The target is an ABM domain-containing protein from Hyphomicrobiales. Its site combines helices, strands and loops, with aromatic side chains flanked by basic ones. This account describes computed structures and predicted effects on binding, none of them measured.

Target sequence: MFIAMNRFKVVKGEEAAFETVWSSRKTRLDEMNGFIAFRLLKGPEKEDHTLYSSHTTWASKEDFTAWTKSDQFRESHRNAGQPRATPMYLGHPEFEGFETVLSEANPHLPRQAAE

Starting design, a 71-residue minibinder: SRAERLLEEFQRLMQEAYGSSGKGLVDIFFDFVEENGVDDDSDENKELYMRLLAIYFRFYYASYYYYYSFQ

Predicted complex (target, then binder):
Amino acid sequence: MFIAMNRFKVVKGEEAAFETVWSSRKTRLDEMNGFIAFRLLKGPEKEDHTLYSSHTTWASKEDFTAWTKSDQFRESHRNAGQPRATPMYLGHPEFEGFETVLSEANPHLPRQAAE
Amino acid sequence: SRAERLLEEFQRLMQEAYGSSGKGLVDIFFDFVEENGVDDDSDENKELYMRLLAIYFRFYYASYYYYYSFQ
């Protein structure tokens, strides 16, 4: 299982606008083999920003890589947003990919939320 | 090394294109990968591809704020 994350330091006051951008996006991820789930995570508030992360779960790193080479990826990324007069972020977002090396689950819980 | 040279070059390309409307960032990425032969299955190119992709996402998501206001 492979987890792709982009971390964002969202300027205080821009949280609602940032969340709206992500809730309005069209990605076609549901067409991709091995796509499991997407989540936008709101992290801790700091003095000058609120930390967020996009969190995308894939069955394998190869499935993630195949998505980045797909027409679906190219199409969804060709229509990026317009530049802002002021940035929504402190600094640039940071991408990080993680391969699962240890996985533990509670055997006493239902499996329907295993995403 | 080849990898370091390509990473530095791609960083400059993305910096130059960033902020000019966000137009073409993904096409610049695909063209760069193809032109430099990074899209094969060799272990060296797989690693380099992921590093180039990380640079791409850094600039793409920095420009990403009006895409889905029903444009």
């Amino acid at each position: 299982m492979f987890i792709a994350m982009n971390r964002f330091k969202v300027v205080k006051g821009e949280e609602a606008a940032f969340e709206t951008v992500w809730s309005s996006r069209k990605t076609r991820l549901d067409e991709m083999n091995g796509f499991i789930a997407f989540r936008l995570l709101k992290g801790p508030e700091k003095e000058d920003h609120t930390l967020y992360s996009s969190h995308t779960t894939w069955a394998s790193k190869e499935d993630f890589t195949a998505w980045t080479k797909s027409d679906q990826f190219r199409e969804s990324h060709r229509n990026a947003g317009q530049p802002r007069a002021t940035p929504m972020y402190l600094g640039h977002p940071e991408f990080e990919g993680f391969e699962t090396v240890l996985s533990e689950a509670n055997p006493h819980l239902p499996r329907q939320a295993a995403e | 090394s080849r990898a370091e040279r390509l990473l530095e070059e791609f960083q400059r390309l993305m910096q130059e294109a960033y902020g000019s409307s966000g137009k073409g960032l993904v096409d610049i990425f695909f063209d760069f990968v193809e032109e430099n032969g990074v899209d094969d299955d060799s272990d060296e190119n797989k690693e380099l591809y992921m590093r180039l992709l990380a640079i791409y996402f850094r600039f793409y998501y920095a420009s990403y704020y009006y895409y889905y206001s029903f444009q």

The binder's second helix sets Val26 and Phe30 against target Phe73 and Arg74, while its Asp27 forms salt bridges with target Arg74 and Arg78. Along the binder's third helix, Leu53 rests on target Phe64 and Thr68, and Tyr61 meets target Asn6, Phe8, Trp22 and Pro93.

The first step combines G19F, L53Y, Y56H and F59M, and predicted binding is much weaker. Originally, binder Tyr56 hydrogen-bonds to target His77, binder Phe59 lies on target His92, and binder Gly19 has no steady partner. The variant cannot be placed reliably on the target, so its contacts cannot identify a cause. The starting design is kept.

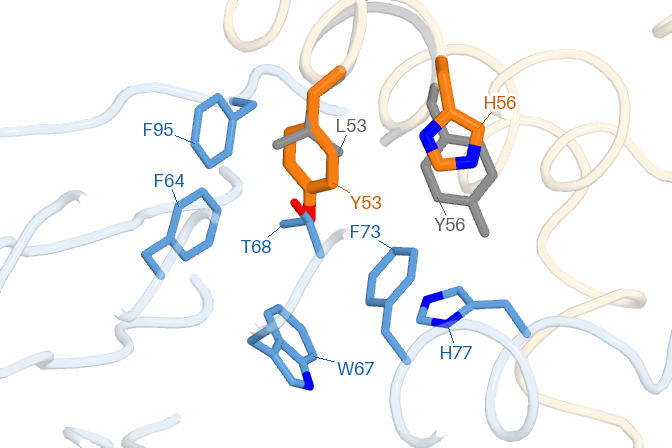
L53Y and Y56H near target Phe64, Thr68, Phe73 and His77, with old side chains gray, new ones orange and target residues blue. In every panel, a dashed line is a polar contact in that particular model; the description keeps to bonds found in a majority of the models.

With D27E, D39A, Y60I and Y65L, the modelled interface deteriorates. Binder Glu27 keeps the charge of aspartate but loses both salt bridges, and binder Tyr56 and Phe57 lose touch with target His77. These losses plausibly outweigh new contacts from binder Ile60 to target Ala80, Leu65 to target Tyr89, and Tyr61 to target His77. The substitutions are dropped.

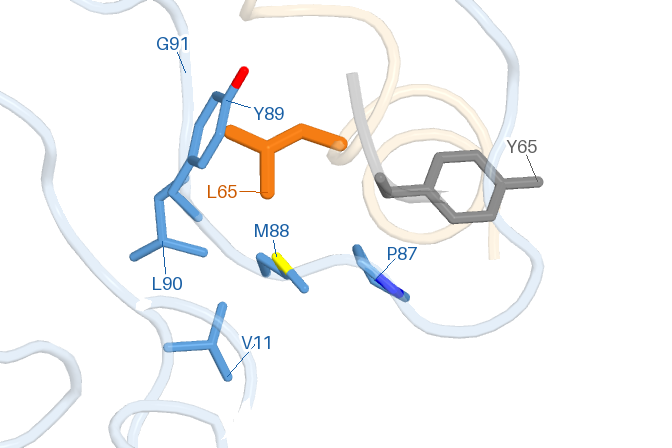
Y65L near target Met88 and Tyr89, with the old binder overlaid on the new pose.

S21T and D39E leave predicted binding about the same. Both lie in binder loops: position 21 has no steady contact before or after, and position 39 gives up only a marginal one with target Lys69. Neither is retained.

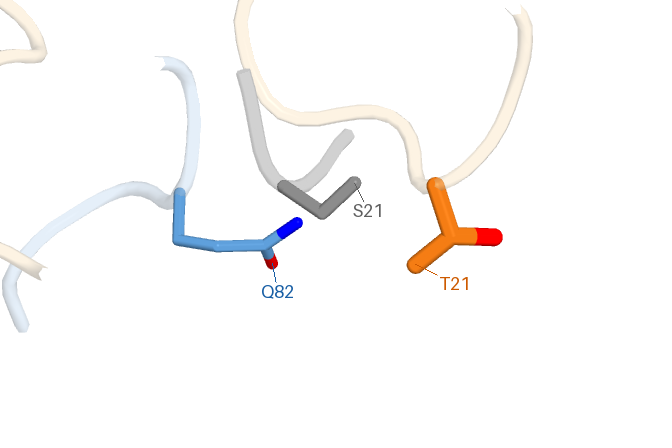
S21T near target Gln82, with the old binder superimposed on the new pose.

After Y65F and Y67N, the design is predicted to bind more tightly. Binder Tyr65 only grazes the target, whereas Phe65 settles against target Phe18, Val21, Trp22, Met88 and Tyr89. Removing the hydroxyl probably lets the ring enter this largely nonpolar pocket without burying a polar group. Binder Asn67 exchanges tyrosine's packing on target Ala80 for a slight contact with target Arg84. Their separate effects are unresolved, and both are carried forward in the best design so far.

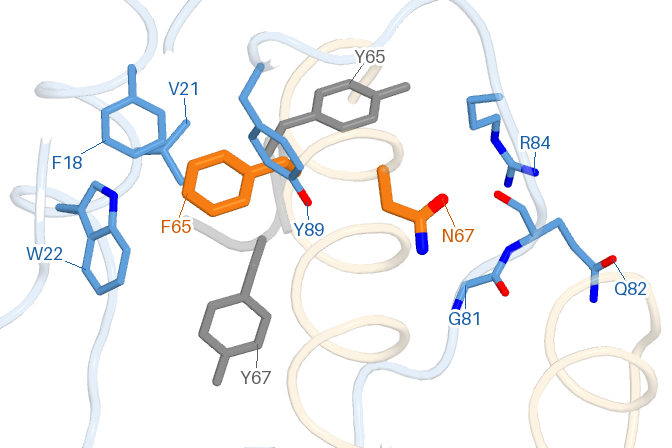
Y65F and Y67N with target Phe18, Val21, Trp22, Arg84 and Tyr89.

Adding S20T and G24A makes no appreciable difference to the modelled interaction. Binder Thr20 brushes target Gln82, and the methyl of binder Ala24 meets target Arg78, where neither original residue has a steady partner. These small additions apparently contribute little and are not kept.

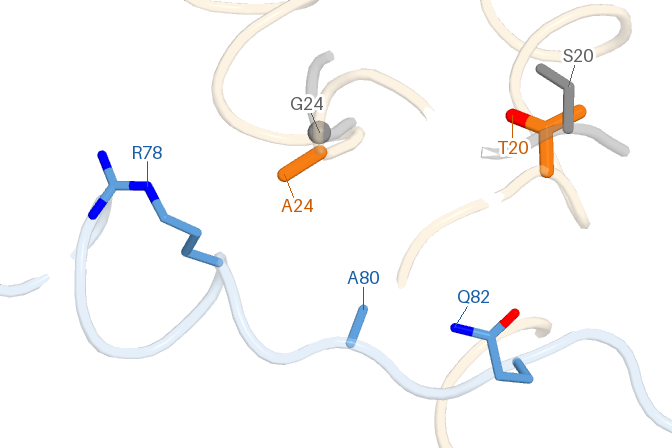
G24A and S20T beside target Arg78, Ala80 and Gln82.

The pair L53M and R58W is computed to be highly unfavorable. Binder Met53 keeps leucine's partners and adds target Phe95, while binder Trp58 adds a hydrogen bond to the existing packing on target His92. Binder Phe30 shifts from target Phe73 toward Thr68. The contacts do not explain so large a decline, and the pair is discarded.

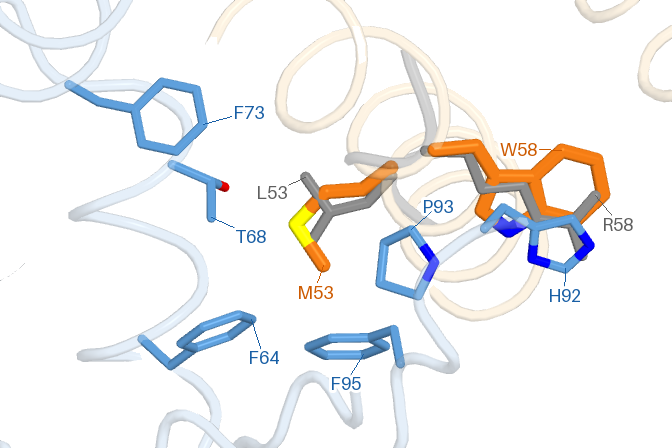
L53M and R58W with target Phe64, Thr68, His92 and Phe95.

When D27I, Y49L, R58N and Y64E are introduced, the modelled interaction gets much weaker. Nonpolar binder Ile27 cannot pair with the target's arginines. Binder Leu49 loses tyrosine's hydrogen bond to target Thr68 and its packing on Lys69, and binder Glu64 no longer covers target Val21. Binder Asn58 stays on target His92. The combined losses probably account for the result, and the set is rejected.

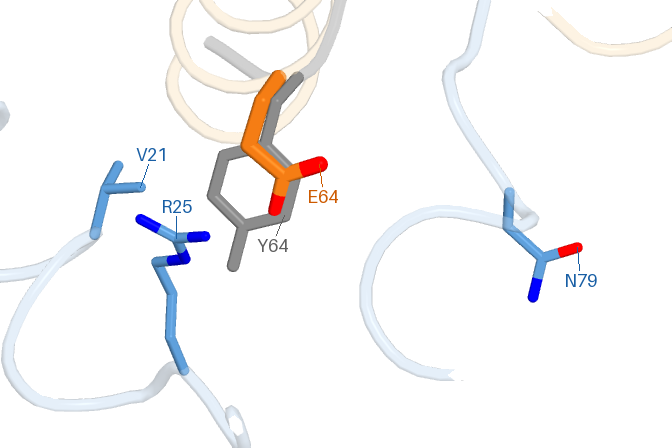
Y64E near target Val21 and Arg25.

With K23E, Y61F, Y64L and Y66G, predicted binding is stronger. Binder Gly66 trades tyrosine's packing on target Arg84 and Pro87 for a backbone-to-backbone hydrogen bond with Arg84, and binder Asn67 now rests on that proline. Glycine's flexibility may let the two loops fit together more closely. Binder Phe61 keeps the contacts of tyrosine, Leu64 retains target Val21 but not Arg25, and Glu23 has no steady partner. No single substitution can be credited, and all four enter the best design so far.

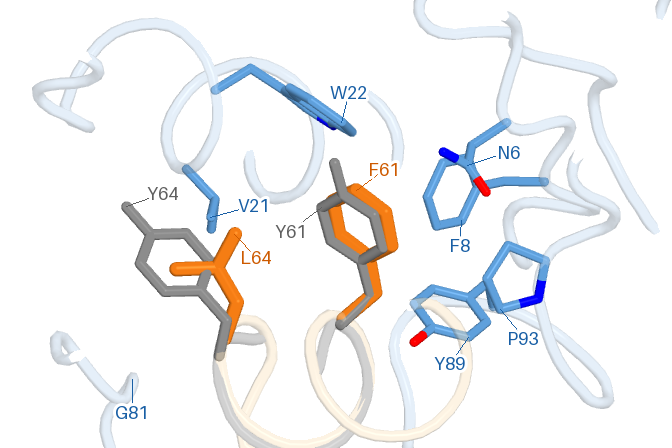
Y61F and Y64L with target Asn6, Phe8, Val21, Trp22 and Pro93.

Predicted binding holds level after Y68R and F70L. Binder Arg68 loses the ring's contact with target Pro83, and binder Leu70 leaves target His92 and just reaches Gly91. The packing of the binder's tail therefore seems dispensable. Neither substitution is adopted.

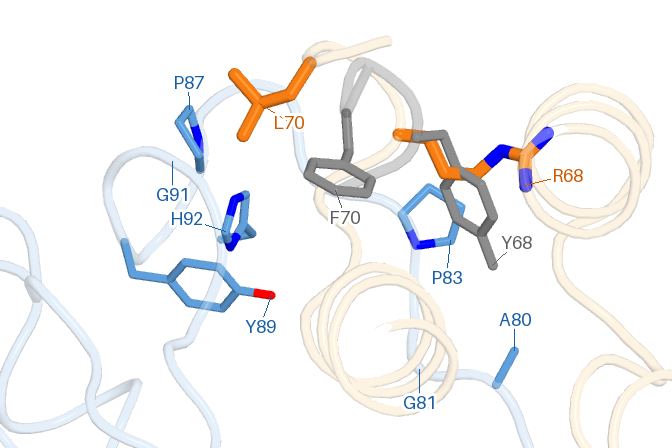
Y68R and F70L near target Pro83, Gly91 and His92.

V26S with L53Y is predicted to bind far more weakly. The small, polar binder Ser26 keeps target Arg74 but loses valine's packing on Phe73 and His77. Binder Tyr53 adds target Phe73 and Phe95 to leucine's partners, yet touching more residues need not mean fitting better. Lost nonpolar contact at 26, a poorer fit at 53, or both could be responsible. The pair is dropped.

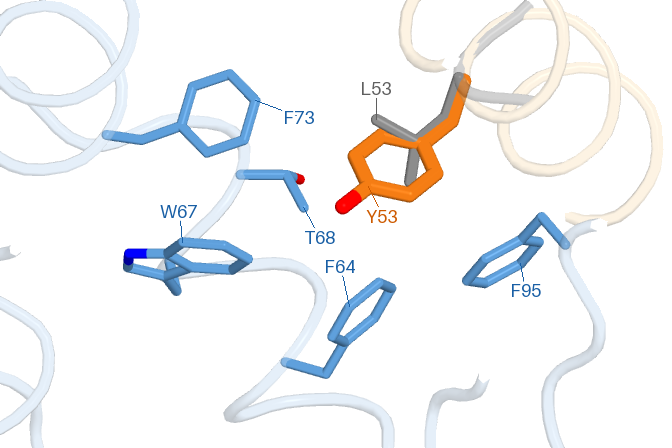
L53Y among target Phe64, Thr68, Phe73 and Phe95.

D39E and F61Y are computed to be neutral. Binder Glu39 again has no steady partner, and the restored Tyr61 makes the same contacts as phenylalanine, including a backbone hydrogen bond to target Tyr89. Either ring appears to serve, suggesting that the earlier gain owes little to Y61F. The best design so far stands.

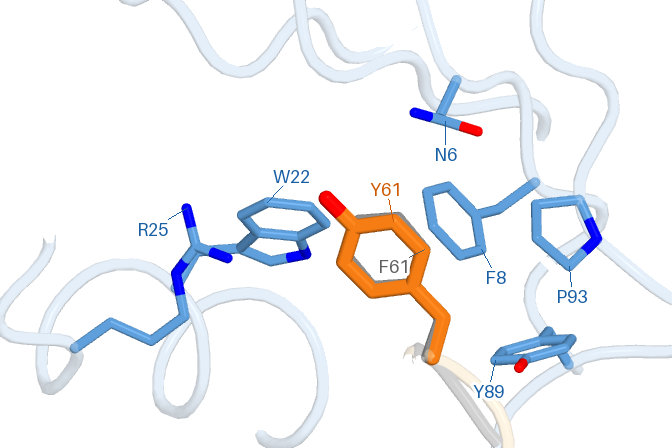
F61Y beside target Asn6, Phe8, Trp22 and Tyr89.

The modelled interface is about as good with Y49H, F57L, F59Y and S63A. Binder His49 keeps only target Lys69, losing the hydrogen bond to Thr68, and binder Leu57 keeps Phe95 but not Asn6 or Phe73. Binder position 59 remains out of contact, and Ala63 preserves the backbone bond to target Gly81. A new salt bridge from binder Asp31 to target Arg74 may offset the losses. The set is not retained.

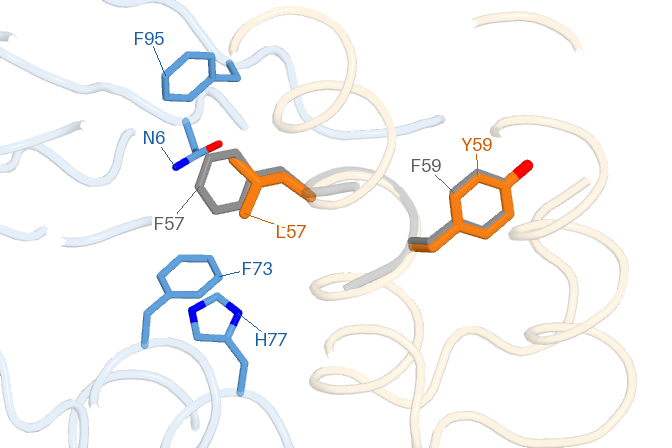
F57L and F59Y near target Asn6, Phe73, His77 and Phe95.

V26Y and F30E likewise produce little change in predicted binding. Binder Tyr26 loses target His77 but still covers Phe73 and Arg74, and it hydrogen-bonds to the backbone of Thr68. Binder Glu30 replaces aromatic packing with a salt bridge to target Arg74. The polar gains seem to balance the lost packing, and neither substitution is kept.

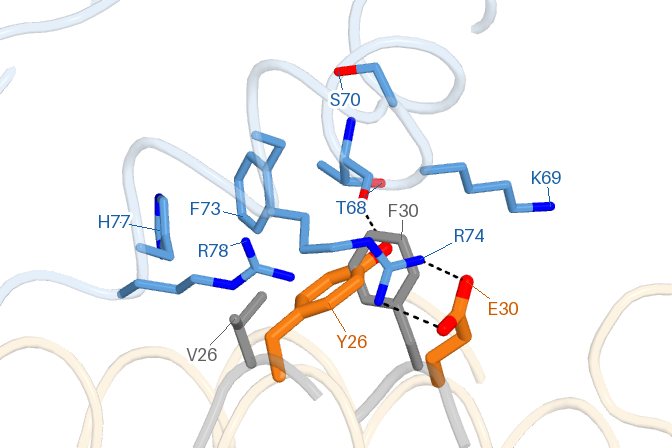
V26Y and F30E with target Thr68, Phe73 and Arg74.

The step F30W, Y56L, R58E and Y60G has no clear effect on the modelled interaction. Binder Leu56 and Gly60 give up target His77, and binder Asp27 loses its bridge to target Arg78. Possibly in compensation, binder Trp30 and Asn67 hydrogen-bond to the target backbone at Thr68 and Met88, respectively. Binder Glu58 still lies on target His92 despite the reversed charge. Nothing is carried forward.

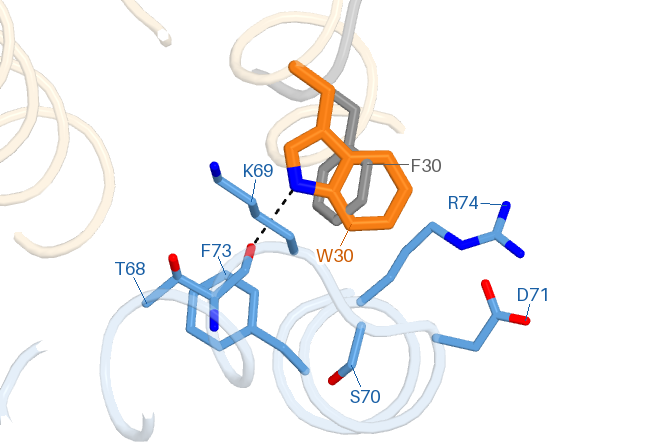
F30W beside target Thr68, Lys69, Ser70 and Arg74.

With S21G, E47K, F57L and F70L, predicted binding is essentially unchanged. Binder positions 21 and 47 stay clear of the target, Leu57 again holds only target Phe95, and Leu70 skims target Gly91 and His92. Leucine thus appears adequate at 57 and 70, but the set is not adopted.

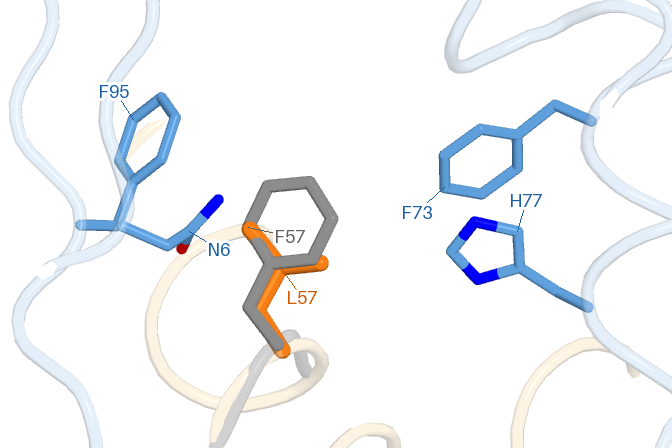
F57L near target Asn6, Phe73 and Phe95.

E23D and S63A also leave the modelled interface comparable. Binder Asp23 gains a hydrogen bond to the backbone of target Ala80, which may be worth little in a flexible loop. The bond from binder position 63 to target Gly81 survives because it uses only backbone atoms. Neither substitution is kept.

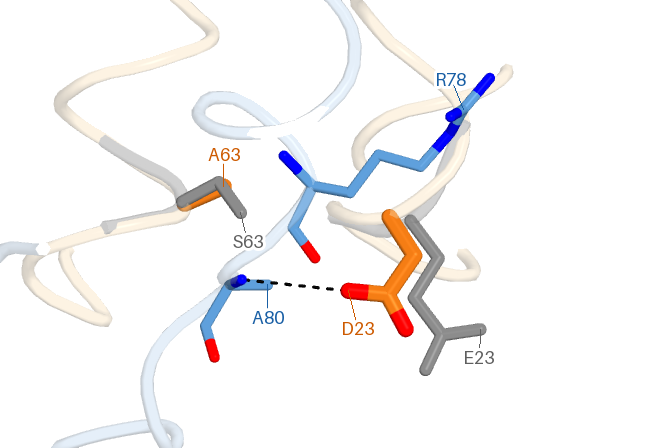
S63A and E23D near target Arg78 and Ala80.

F30M, A54T, A62F and F70H together are computed to be unfavorable. Binder Met30 keeps phenylalanine's partners, and Phe62 adds packing on target Tyr89, Gly91 and His92. However, binder Thr54 largely loses alanine's contact with target Phe95, and binder His70 leaves target His92. A poor fit of the larger side chains at 54 or 62 is possible, but the contacts do not settle the cause. The set is discarded.

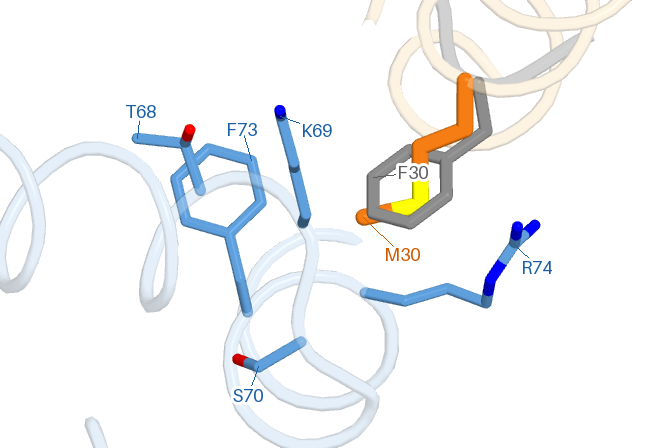
F30M with target Lys69, Phe73 and Arg74.

With V26F, F29L, F30L and L53E, the modelled interface deteriorates sharply. Binder Phe26 gains target Thr68 and Lys69 but loses His77, while binder Leu29 and Leu30 make no steady contact. Binder Glu53 hydrogen-bonds to target Thr68 but abandons Phe64, and a charge is probably costly on this nonpolar patch. The links from binder Asp27 to target Arg78 and binder Tyr56 to target His77 also break. These substitutions are rejected.

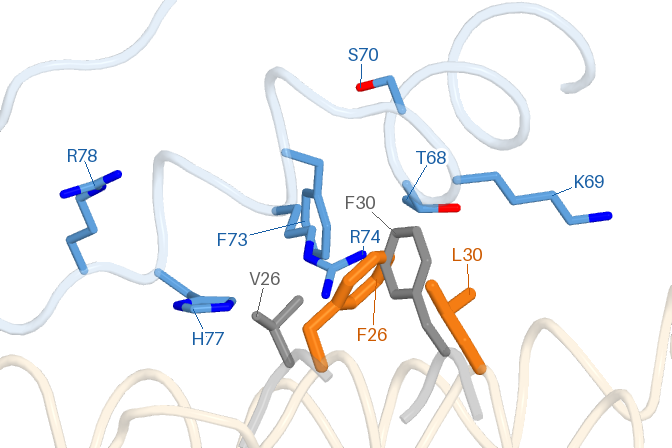
V26F and F30L near target Thr68, Lys69, Phe73 and Arg74.

The best design overall carries K23E, Y61F, Y64L, Y65F, Y66G and Y67N. It has a confidently modelled interface and is predicted to bind more tightly than the starting design.

Final sequence: SRAERLLEEFQRLMQEAYGSSGEGLVDIFFDFVEENGVDDDSDENKELYMRLLAIYFRFYFASLFGNYSFQ

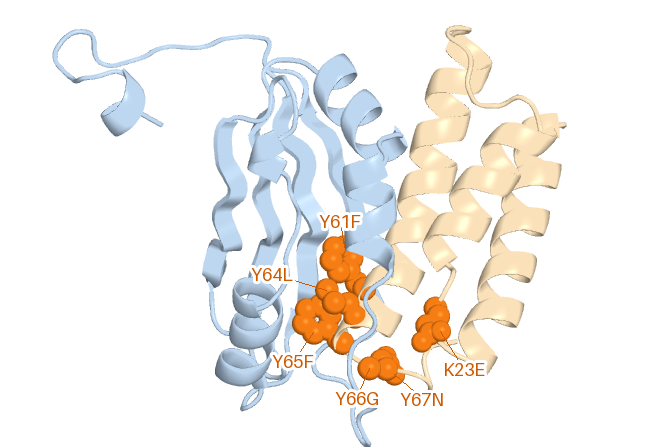
The final complex, with the target pale blue, the binder pale orange and side chains that differ from the start shown as orange spheres.

The predictions favor aromatic packing around target Trp22, with phenylalanine at binder position 65 and either phenylalanine or tyrosine at 61. They also favor leucine at 64 over target Val21, and glycine at 66 with asparagine at 67 along the target's Arg84 to Pro87 loop, although these arrive in combination. Elsewhere, they support keeping Leu53 on target Phe64 and Thr68, Asp27 beside target Arg74 and Arg78, and a side chain at 26 that covers target Phe73. Binder positions 30, 49, 56 to 60, 68 and 70 each tolerate some change.

The main thing to avoid is replacing binder Leu53: every variant with tyrosine, methionine or glutamate there is predicted to bind far more weakly, though none isolates the substitution. Replacing Asp27, or enlarging Ala54 and Ala62 together, also accompanies weaker predicted binding, and extra contacts alone are no assurance of a better modelled fit.